# Reshaping an antibody interface against a Nitrospira McjB-domain protein

A site that mixes aspartates, arginines and aromatic rings poses an awkward problem: a binder has to cover greasy surface while compensating every charged group it strips of water. The target here was the microcin J25-processing protein McjB C-terminal domain-containing protein from Nitrospira, possibly just one domain of it, and the binder was an antibody Fv. Nobody measured binding; all structures and outcomes here were computed predictions.

Target sequence: MSGLVSKYVTIAQAGATILRVRWLSRRRKLPQVLAILSRAATVTVGSRTRIDDAVYYTDRWLELFPFQARGNCFPRTLALYSIARRAGYPVQFHCGVRRRGSGLDGHAWLTLNGSAFYEMNEDWKSFTVTFSYTV

Starting Fv: VH: QITLKESGPTLVKPTQTLTLTCTVSGFSRKYPKDNWIRQPPGKALEWLGVIYQSGQKEYNAAFMSRLTITKDNSKNQVVLTMNNMDPVDTATYYCARSYLSSGSNGFIYWGQGTLVTVSS VL: DIQMTQSPSSLSASVGDRVTITCKASQDIFGALAWYQQKPGKAPKLLIYDADNRHTGVPDRFSGSGYGTDFTFTISSLQPEDIATYFCQQSDETPFTFGQGTKLEIK

The predicted pose of the binder on its target:
């Protein structure tokens, strides 16, 4: 029974995190948002199970209520940044662009120790970095 | 449902490098994590490492100086490379899949395992 | 590394008996514990995840409980096909670690 309560709390926290990063993104520029999210960091590495579950439920929320990433803001990547920093993972934030026909595609992603952090595939490698945030 | 199968040599001499390939077939759920786990004869299982869908990796520190896990998504293969094999490394080697969801850290699908013997 | 200690190391019981196996973690792992069944010559099979959730297709007689450091696995009514070795595994912190196993036999 405690496992079920913990699961619903994780689901709710994922949703709340998405809403918080959307709210911050509307009111602050990207470097300020990342600085705010970085200040909540802990020094203790969190449970692997908890971060895996949080990432999973964040993606489930975004599938139900999709967001369109425009310019320099990506709700998924900011939500995962918040989750990872609170769990003590020193992730780095990147965003970048690539050619798509006559226009540009934008993407944001996280790395941990140089490796991709919870990316869906290796598509992030096709983007040219335009901004990185390191603490 | 998916099937995992380990392939590679069953006998390795001390100091040689072991390379095992795990081939995954069937339809997969989102967010797989592929693990290598070994079991020395009569002993407890030992987790060696994991590779995530994103290419993120994590190794057991006891083995990380001689262990490499790679993934070839085009071939649905996960490869274990372990250098400088020693007779104490004799074990059955399994690949096993877990997922990010609740229960995701349980190893849901296992290969049949392959016994690797290290002796001169 | 987190040590997982199982008790007992072996167990003999009759068909229909209630069987209880315990697992103790060397530090708080919250609910991040799984239970596996392994028959000779076969790969382990996941029974319980997150301490108390049965994996799909696992019979109702198998159950788990616990939180923190002390965990219990129960077979409510032992069946002949339940002869196997049972392991716990923590998934809170890498390296993921396993108990030494409990060998279950029928009297």
């Amino acid at each position: 029974m405690s496992g079920l309560v913990s699961k619903y709390v994780t689901i709710a926290q994922a949703g709340a995190t998405i809403l918080r990063v959307r709210w911050l993104s509307r009111r602050r520029k990207l470097p300020q948002v990342l600085a705010i999210l970085s200040r909540a960091a802990t020094v203790t590495v969190g449970s692997r199970t908890r971060i895996d579950d949080a990432v999973y439920y964040t993606d489930r929320w975004l599938e139900l209520f999709p967001f369109q990433a425009r310019g320099n803001c990506f709700p998924r990547t900011l939500a995962l940044y918040s989750i990872a920093r609170r769990a003590g993972y020193p992730v780095q934030f990147h965003c970048g662009v690539r050619r798509r026909g006559s226009g540009l595609d934008g993407h944001a992603w996280l790395t941990l120790n140089g490796s991709a952090f919870y990316e869906m595939n290796e598509d992030w490698k096709s983007f040219t970095v335009t901004f990185s945030y390191t603490v | 449902q998916i099937t995992l199968k380990e392939s590679g040599p069953t006998l390795v001499k001390p100091t040689q490098t072991l390379t095992l390939t795990c081939t995954v077939s069937g339809f997969s759920r989102k967010y797989p994590k592929d693990n290598w786990i070994r079991q020395p004869p009569g002993k407890a299982l030992e987790w060696l490492g994991v590779i995530y869908q994103s290419g993120q990796k994590e190794y057991n520190a006891a083995f990380m100086s001689r262990l490499t896990i790679t993934k070839d998504n085009s071939k649905n293969q996960v490869v274990l490379t372990m250098n400088n094999m020693d007779p104490v490394d004799t074990a059955t080697y399994y690949c096993a899949r877990s997922y990010l969801s609740s229960g995701s850290n349980g190893f849901i699908y296992w290969g049949q395992g392959t016994l690797v013997t290290v002796s001169s | 590394d987190i040590q997982m200690t199982q008790s007992p190391s072996s167990l003999s019981a009759s068909v229909g008996d209630r069987v209880t196996i315990t697992c103790k973690a060397s530090q708080d792992i919250f609910g991040a514990l799984a239970w596996y069944q392994q028959k000779p010559g076969k790969a382990p099979k996941l029974l319980i995840y997150d301490a108390d959730n049965r994996h799909t297709g696992v019979p109702d007689r198998f159950s788990g409980s616990g939180y923190g450091t002390d965990f219990t696995f129960t077979i409510s009514s032992l069946q002949p096909e339940d002869i196997a070795t049972y392991f716990c595994q923590q998934s809170d912190e890498t390296p993921f670690t396993f108990g030494q196993g409990t060998k279950l036999e029928i009297k």

Numbering runs sequentially along each chain, without an antibody scheme. Binder residues carry VH or VL, and all others are the target's.

## VH S102G + VL A32Y

I'd call this pair a big winner for predicted binding. VL A32 had only grazed target T49, whereas the tyrosine lay against T49 and R50 and hydrogen-bonded to D53. VH position 102, in CDR-H3, stayed peripheral, but the neighboring VH G103 backbone gained a hydrogen bond to D53, and VH Y52 gained one to D52.

The ring plausibly filled a gap while glycine let the loop settle, though their contributions could not be separated. Both edits were carried forward.

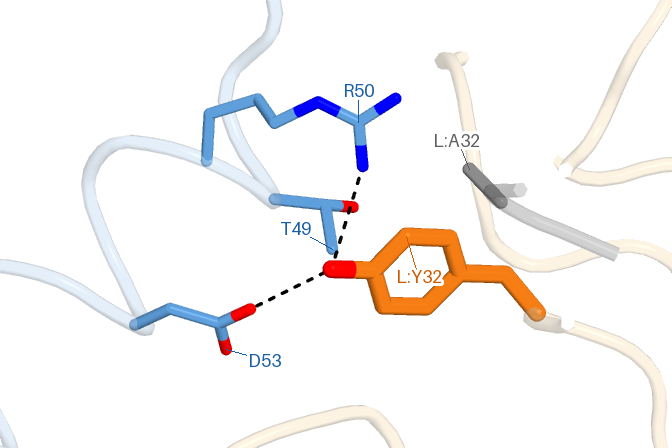
VL A32Y, with the old side chain in gray, the new one in orange, and target T49, R50 and D53 in blue. Here and below, any dashes link polar atoms that lie close in one sampled model; the description keeps to bonds found in a majority of the models.

## VL T94Y

In the modelled complex, VL T94Y was an affinity-enhancing change. This CDR-L3 threonine had no consistent partner, but tyrosine reached target R48, probably because a broad ring suits arginine's long side chain. VL F96 also picked up packing against T49 as VL Y32 gave it up. The edit was kept.

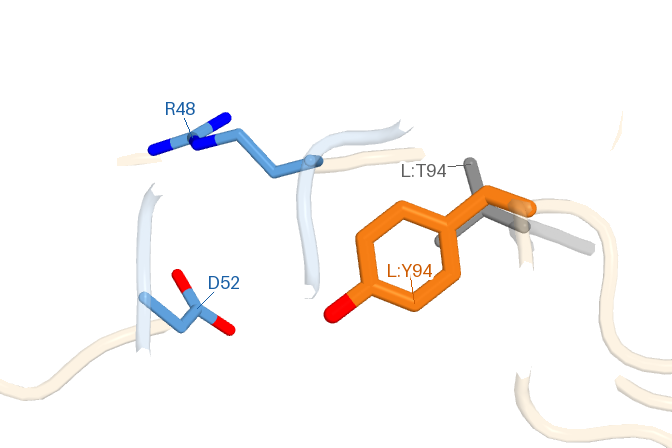
VL T94Y beside target R48 and D52.

## VH S101T + VL Y32F

Next to the best design so far, this variant was predicted to bind far worse. Phenylalanine rested against target T49 and R50 but lacked the hydrogen bond that VL Y32 was then making to R50. The salt bridge from VL D92 to R50 went too, while VH T101 made fuller contact with Y56 than serine had. I suspect the weakened polar network around R50, although neither edit was tried alone. Both were dropped.

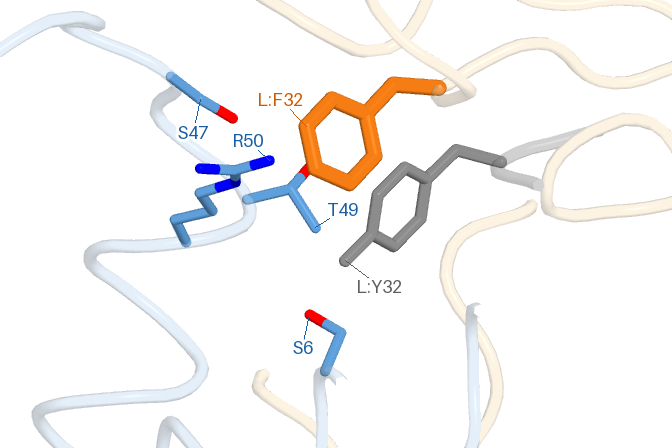
VL Y32F with target S6, S47, T49 and R50.

## VH Q56R

Predicted affinity after VH Q56R was sharply reduced. The CDR-H2 glutamine had lain across target A116 and F117 and hydrogen-bonded to the Y118 backbone. With arginine, the complex could not be modelled reliably, so any explanation is tentative: a longer, charged side chain may not fit along that loop. Glutamine stayed.

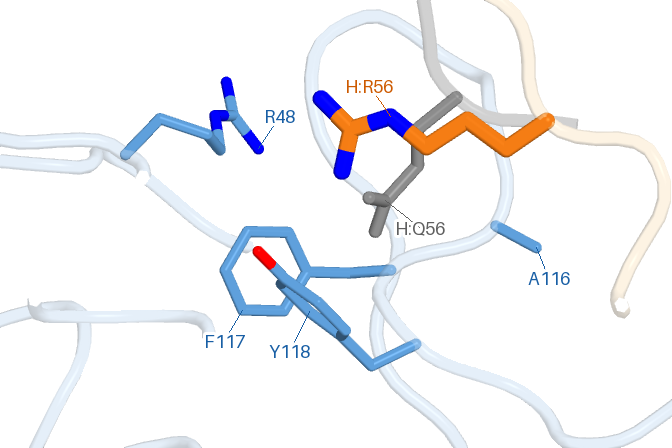
VH Q56R with target R48, A116, F117 and Y118.

## VL S91A

I'd call VL S91A a winner for computed binding. Serine had only brushed target T49, and alanine similarly skimmed T49 and R50, while VH S54 gained packing against A116. These contacts did not really explain the improvement. The edit joined the best design so far.

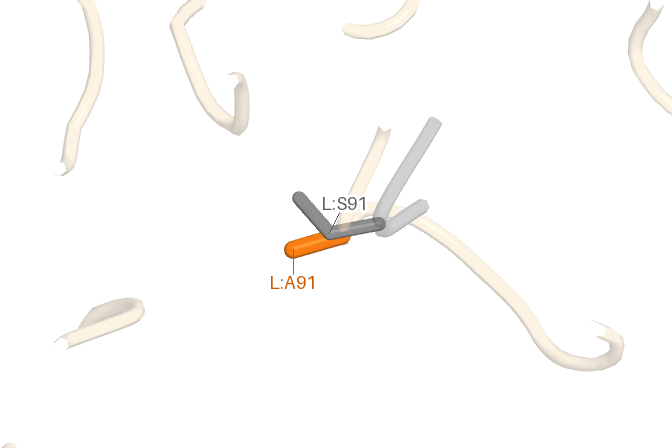
VL S91A, with no target residue near enough to draw.

## VH G103Y

VH G103Y was a strongly affinity-reducing change in the prediction. Glycine's backbone had hydrogen-bonded to target D53, whereas tyrosine found no lasting contact. VH S101 picked up a bond to D53, but VH Y52 lost its packing against R48 and D52. The added bulk probably rearranged CDR-H3, and the edit was discarded.

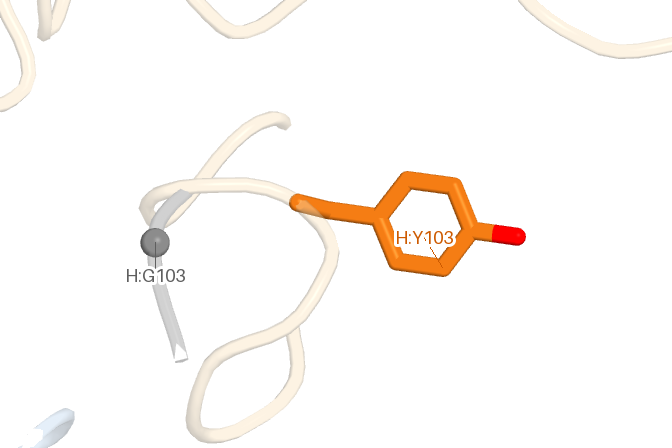
VH G103Y, with the old binder laid onto the new pose and no target residue close enough to draw.

## VH E58F

Compared with the best design so far, VH E58F was expected to bind much worse. Glutamate had both packed against target R48 and formed a salt bridge with it, and phenylalanine preserved only the packing. Nearby VH Y52 and VH S54 also lost contacts. The position seemed to need charge pairing, so glutamate remained.

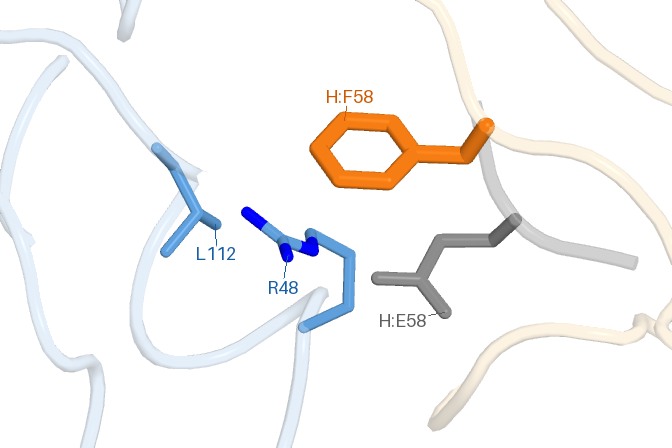
VH E58F with target R48 and L112.

## VH G55D + VH G102T

Modelled affinity after this pair was essentially unchanged. VH position 55 hardly reached target S115 with either residue. VH T102 merely grazed Y56, and the backbone bonds from VH G102 to Y57 and VH G103 to D53 disappeared. New packing by VH Q53 against M120 and VH S101 against Y56 may have compensated. Neither edit was adopted.

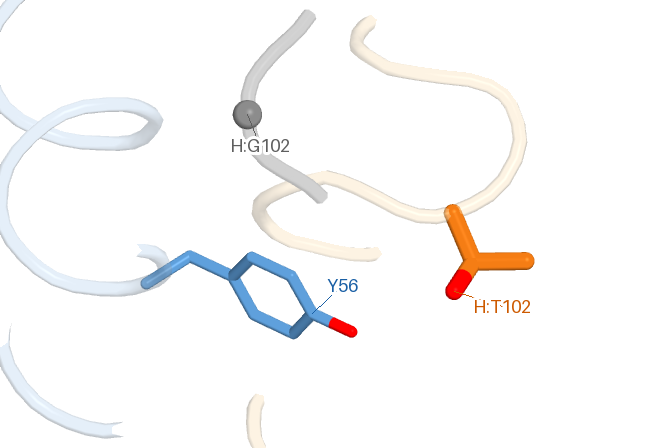
VH G102T near target Y56, with the old binder laid onto the new pose.

## VH Y52V + VH G55N

I'd call this combination a heavy loser for predicted binding. VH Y52 had contacted target R48, D52 and Y118 and hydrogen-bonded to D52, while VH G55 sat at the fringe near S115. The variant gave no trustworthy binding geometry. Losing the tyrosine seemed the likelier cause, but this design could not separate the edits, and both were dropped.

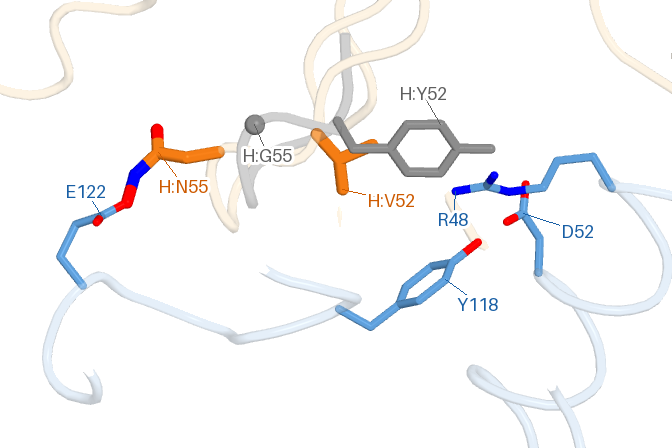
VH Y52V + VH G55N with target R48, D52, Y118 and E122.

## VH E58F + VH L100Y

In the computed complex, this pair was affinity-reducing. VH F58 again forfeited the salt bridge to target R48. VH L100 had nestled against D52, Y56 and Y118, and tyrosine kept only D52 and Y118. The setback was smaller than with VH E58F alone, so I wouldn't blame the tyrosine. Neither edit was retained.

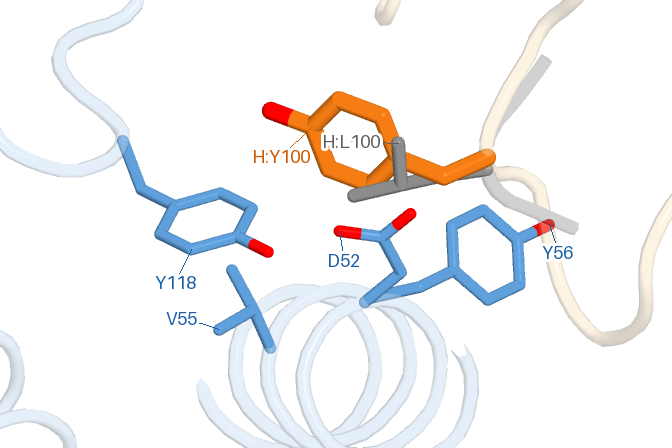
VH L100Y with target D52, V55, Y56 and Y118.

## VH K33Y

Against the best design so far, VH K33Y was predicted to bind far worse. The CDR-H1 lysine had formed a salt bridge with target D52, and the tyrosine variant could not be placed with confidence. A neutral ring presumably left that carboxylate without its countercharge. Lysine stayed.

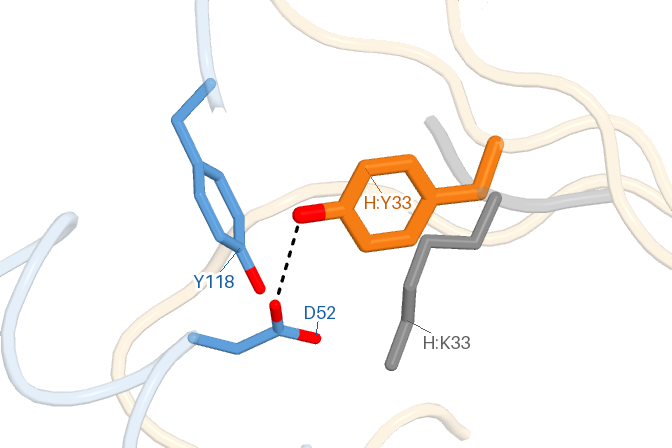
VH K33Y beside target D52 and Y118.

## VH Y52T

Expected affinity after VH Y52T was greatly reduced. No dependable complex emerged, this time with the tyrosine as the only residue replaced. Threonine has a hydroxyl too, but it was probably too short to bond to target D52 while spanning R48 and Y118. The edit was rejected.

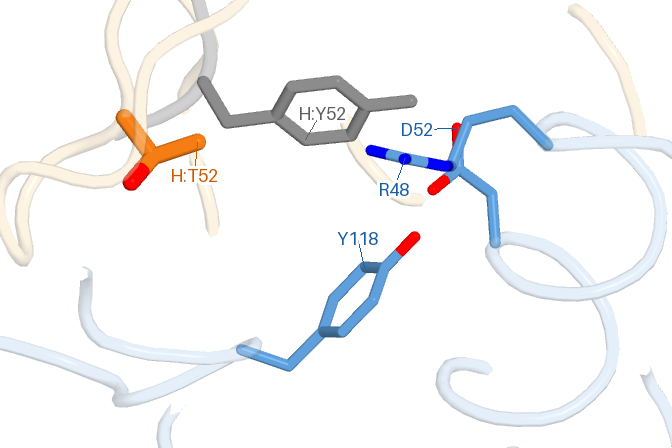
VH Y52T with target R48, D52 and Y118.

## VH G102D

I'd call VH G102D a loser for modelled binding. Aspartate found no stable partner, and the CDR-H3 backbone bonds to target Y57 and D53 vanished. The design containing VH T102 had lost those without a net penalty, so something else probably mattered, perhaps negative charge near an acidic helix or the lost packing of VH Y52 against R48. Glycine was kept.

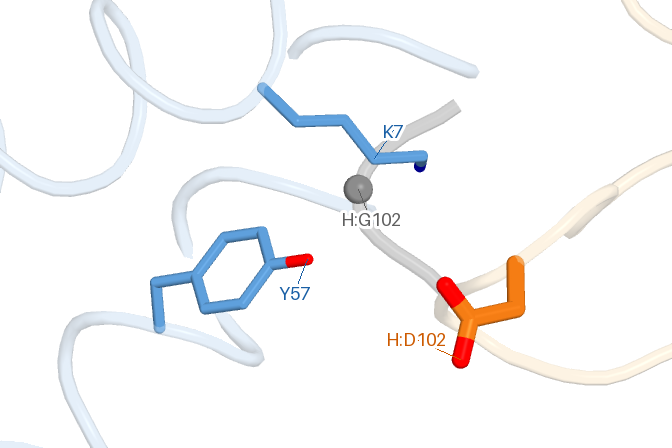
VH G102D with target K7 and Y57, the old binder laid onto the new pose.

## VL E93N

VL E93N came out as an affinity-reducing change in the prediction. Glutamate had only skirted target S47 and T49, whereas asparagine packed against S47 and hydrogen-bonded to the G46 and R48 backbones. However, the binder shifted, and VH Y31 lost its hold on D59. The local gains apparently cost more elsewhere, and the edit was left out.

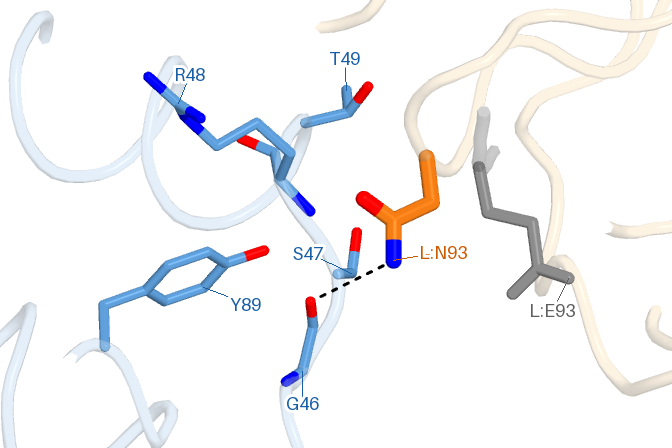
VL E93N with target G46, S47, R48, T49 and Y89.

## VH S54N + VL A91R

Next to the best design so far, this variant was computed to bind far worse. VH S54 had bonded to the target A116 backbone and fitted against A116, Y118 and E119; asparagine made just a bond to the E119 backbone. VL R91 gained a backbone bond to T49, which alanine had scarcely touched, but the binder moved and VH Y31 lost D59 and M120. Either larger side chain could have caused the shift, and neither was kept.

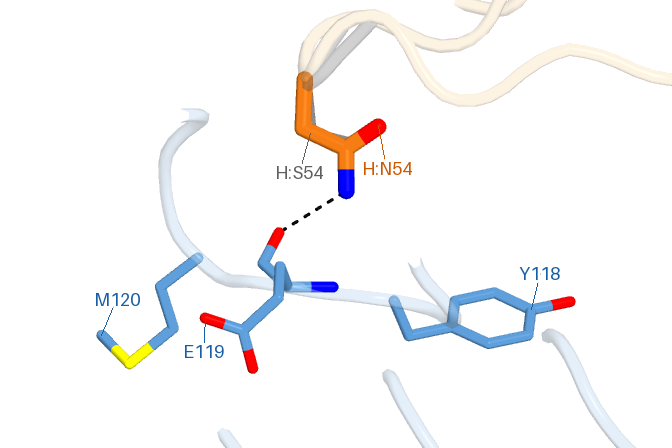
VH S54N with target Y118, E119 and M120, the old binder laid onto the new pose.

## VH S102G + VL A32Y + VL S91A + VL T94Y

The best design overall carried these edits and was predicted to bind far better than the start, with a confidently modelled interface.

Final Fv: VH: QITLKESGPTLVKPTQTLTLTCTVSGFSRKYPKDNWIRQPPGKALEWLGVIYQSGQKEYNAAFMSRLTITKDNSKNQVVLTMNNMDPVDTATYYCARSYLSGGSNGFIYWGQGTLVTVSS VL: DIQMTQSPSSLSASVGDRVTITCKASQDIFGYLAWYQQKPGKAPKLLIYDADNRHTGVPDRFSGSGYGTDFTFTISSLQPEDIATYFCQQADEYPFTFGQGTKLEIK

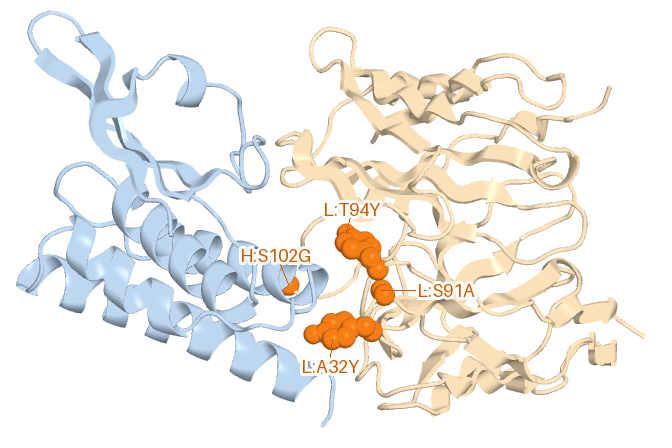
The whole final complex, with the target in pale blue, the binder in pale orange, and side chains that differ from the start as orange spheres.

## What this target wants

The predictions favored complementary charges: VH K33 against target D52 and VH E58 against R48. VH K30 with E63 and VL D92 with R50 fitted that pattern, though neither was edited. They also favored tyrosines that could cover charged side chains, at VH 52, VL 32 and VL 94, with the first two also hydrogen-bonding to aspartates.

Along the target's A116–M120 loop, the preferred design used neutral polar residues, VH Q53, VH S54 and VH Q56, to bond to backbone. VH Y31 and VH L100 supplied further packing, while VH 102, VH 103 and VL 91 stayed small.

On these predictions, I'd avoid shrinking VH Y52, trading salt bridges for rings, or placing arginine at VH 56, aspartate at VH 102 or bulk at VH 103. I'd also distrust a new hydrogen bond that arrives with a shift of the binder, since both designs that shifted and pulled VH Y31 off target D59 fared worse.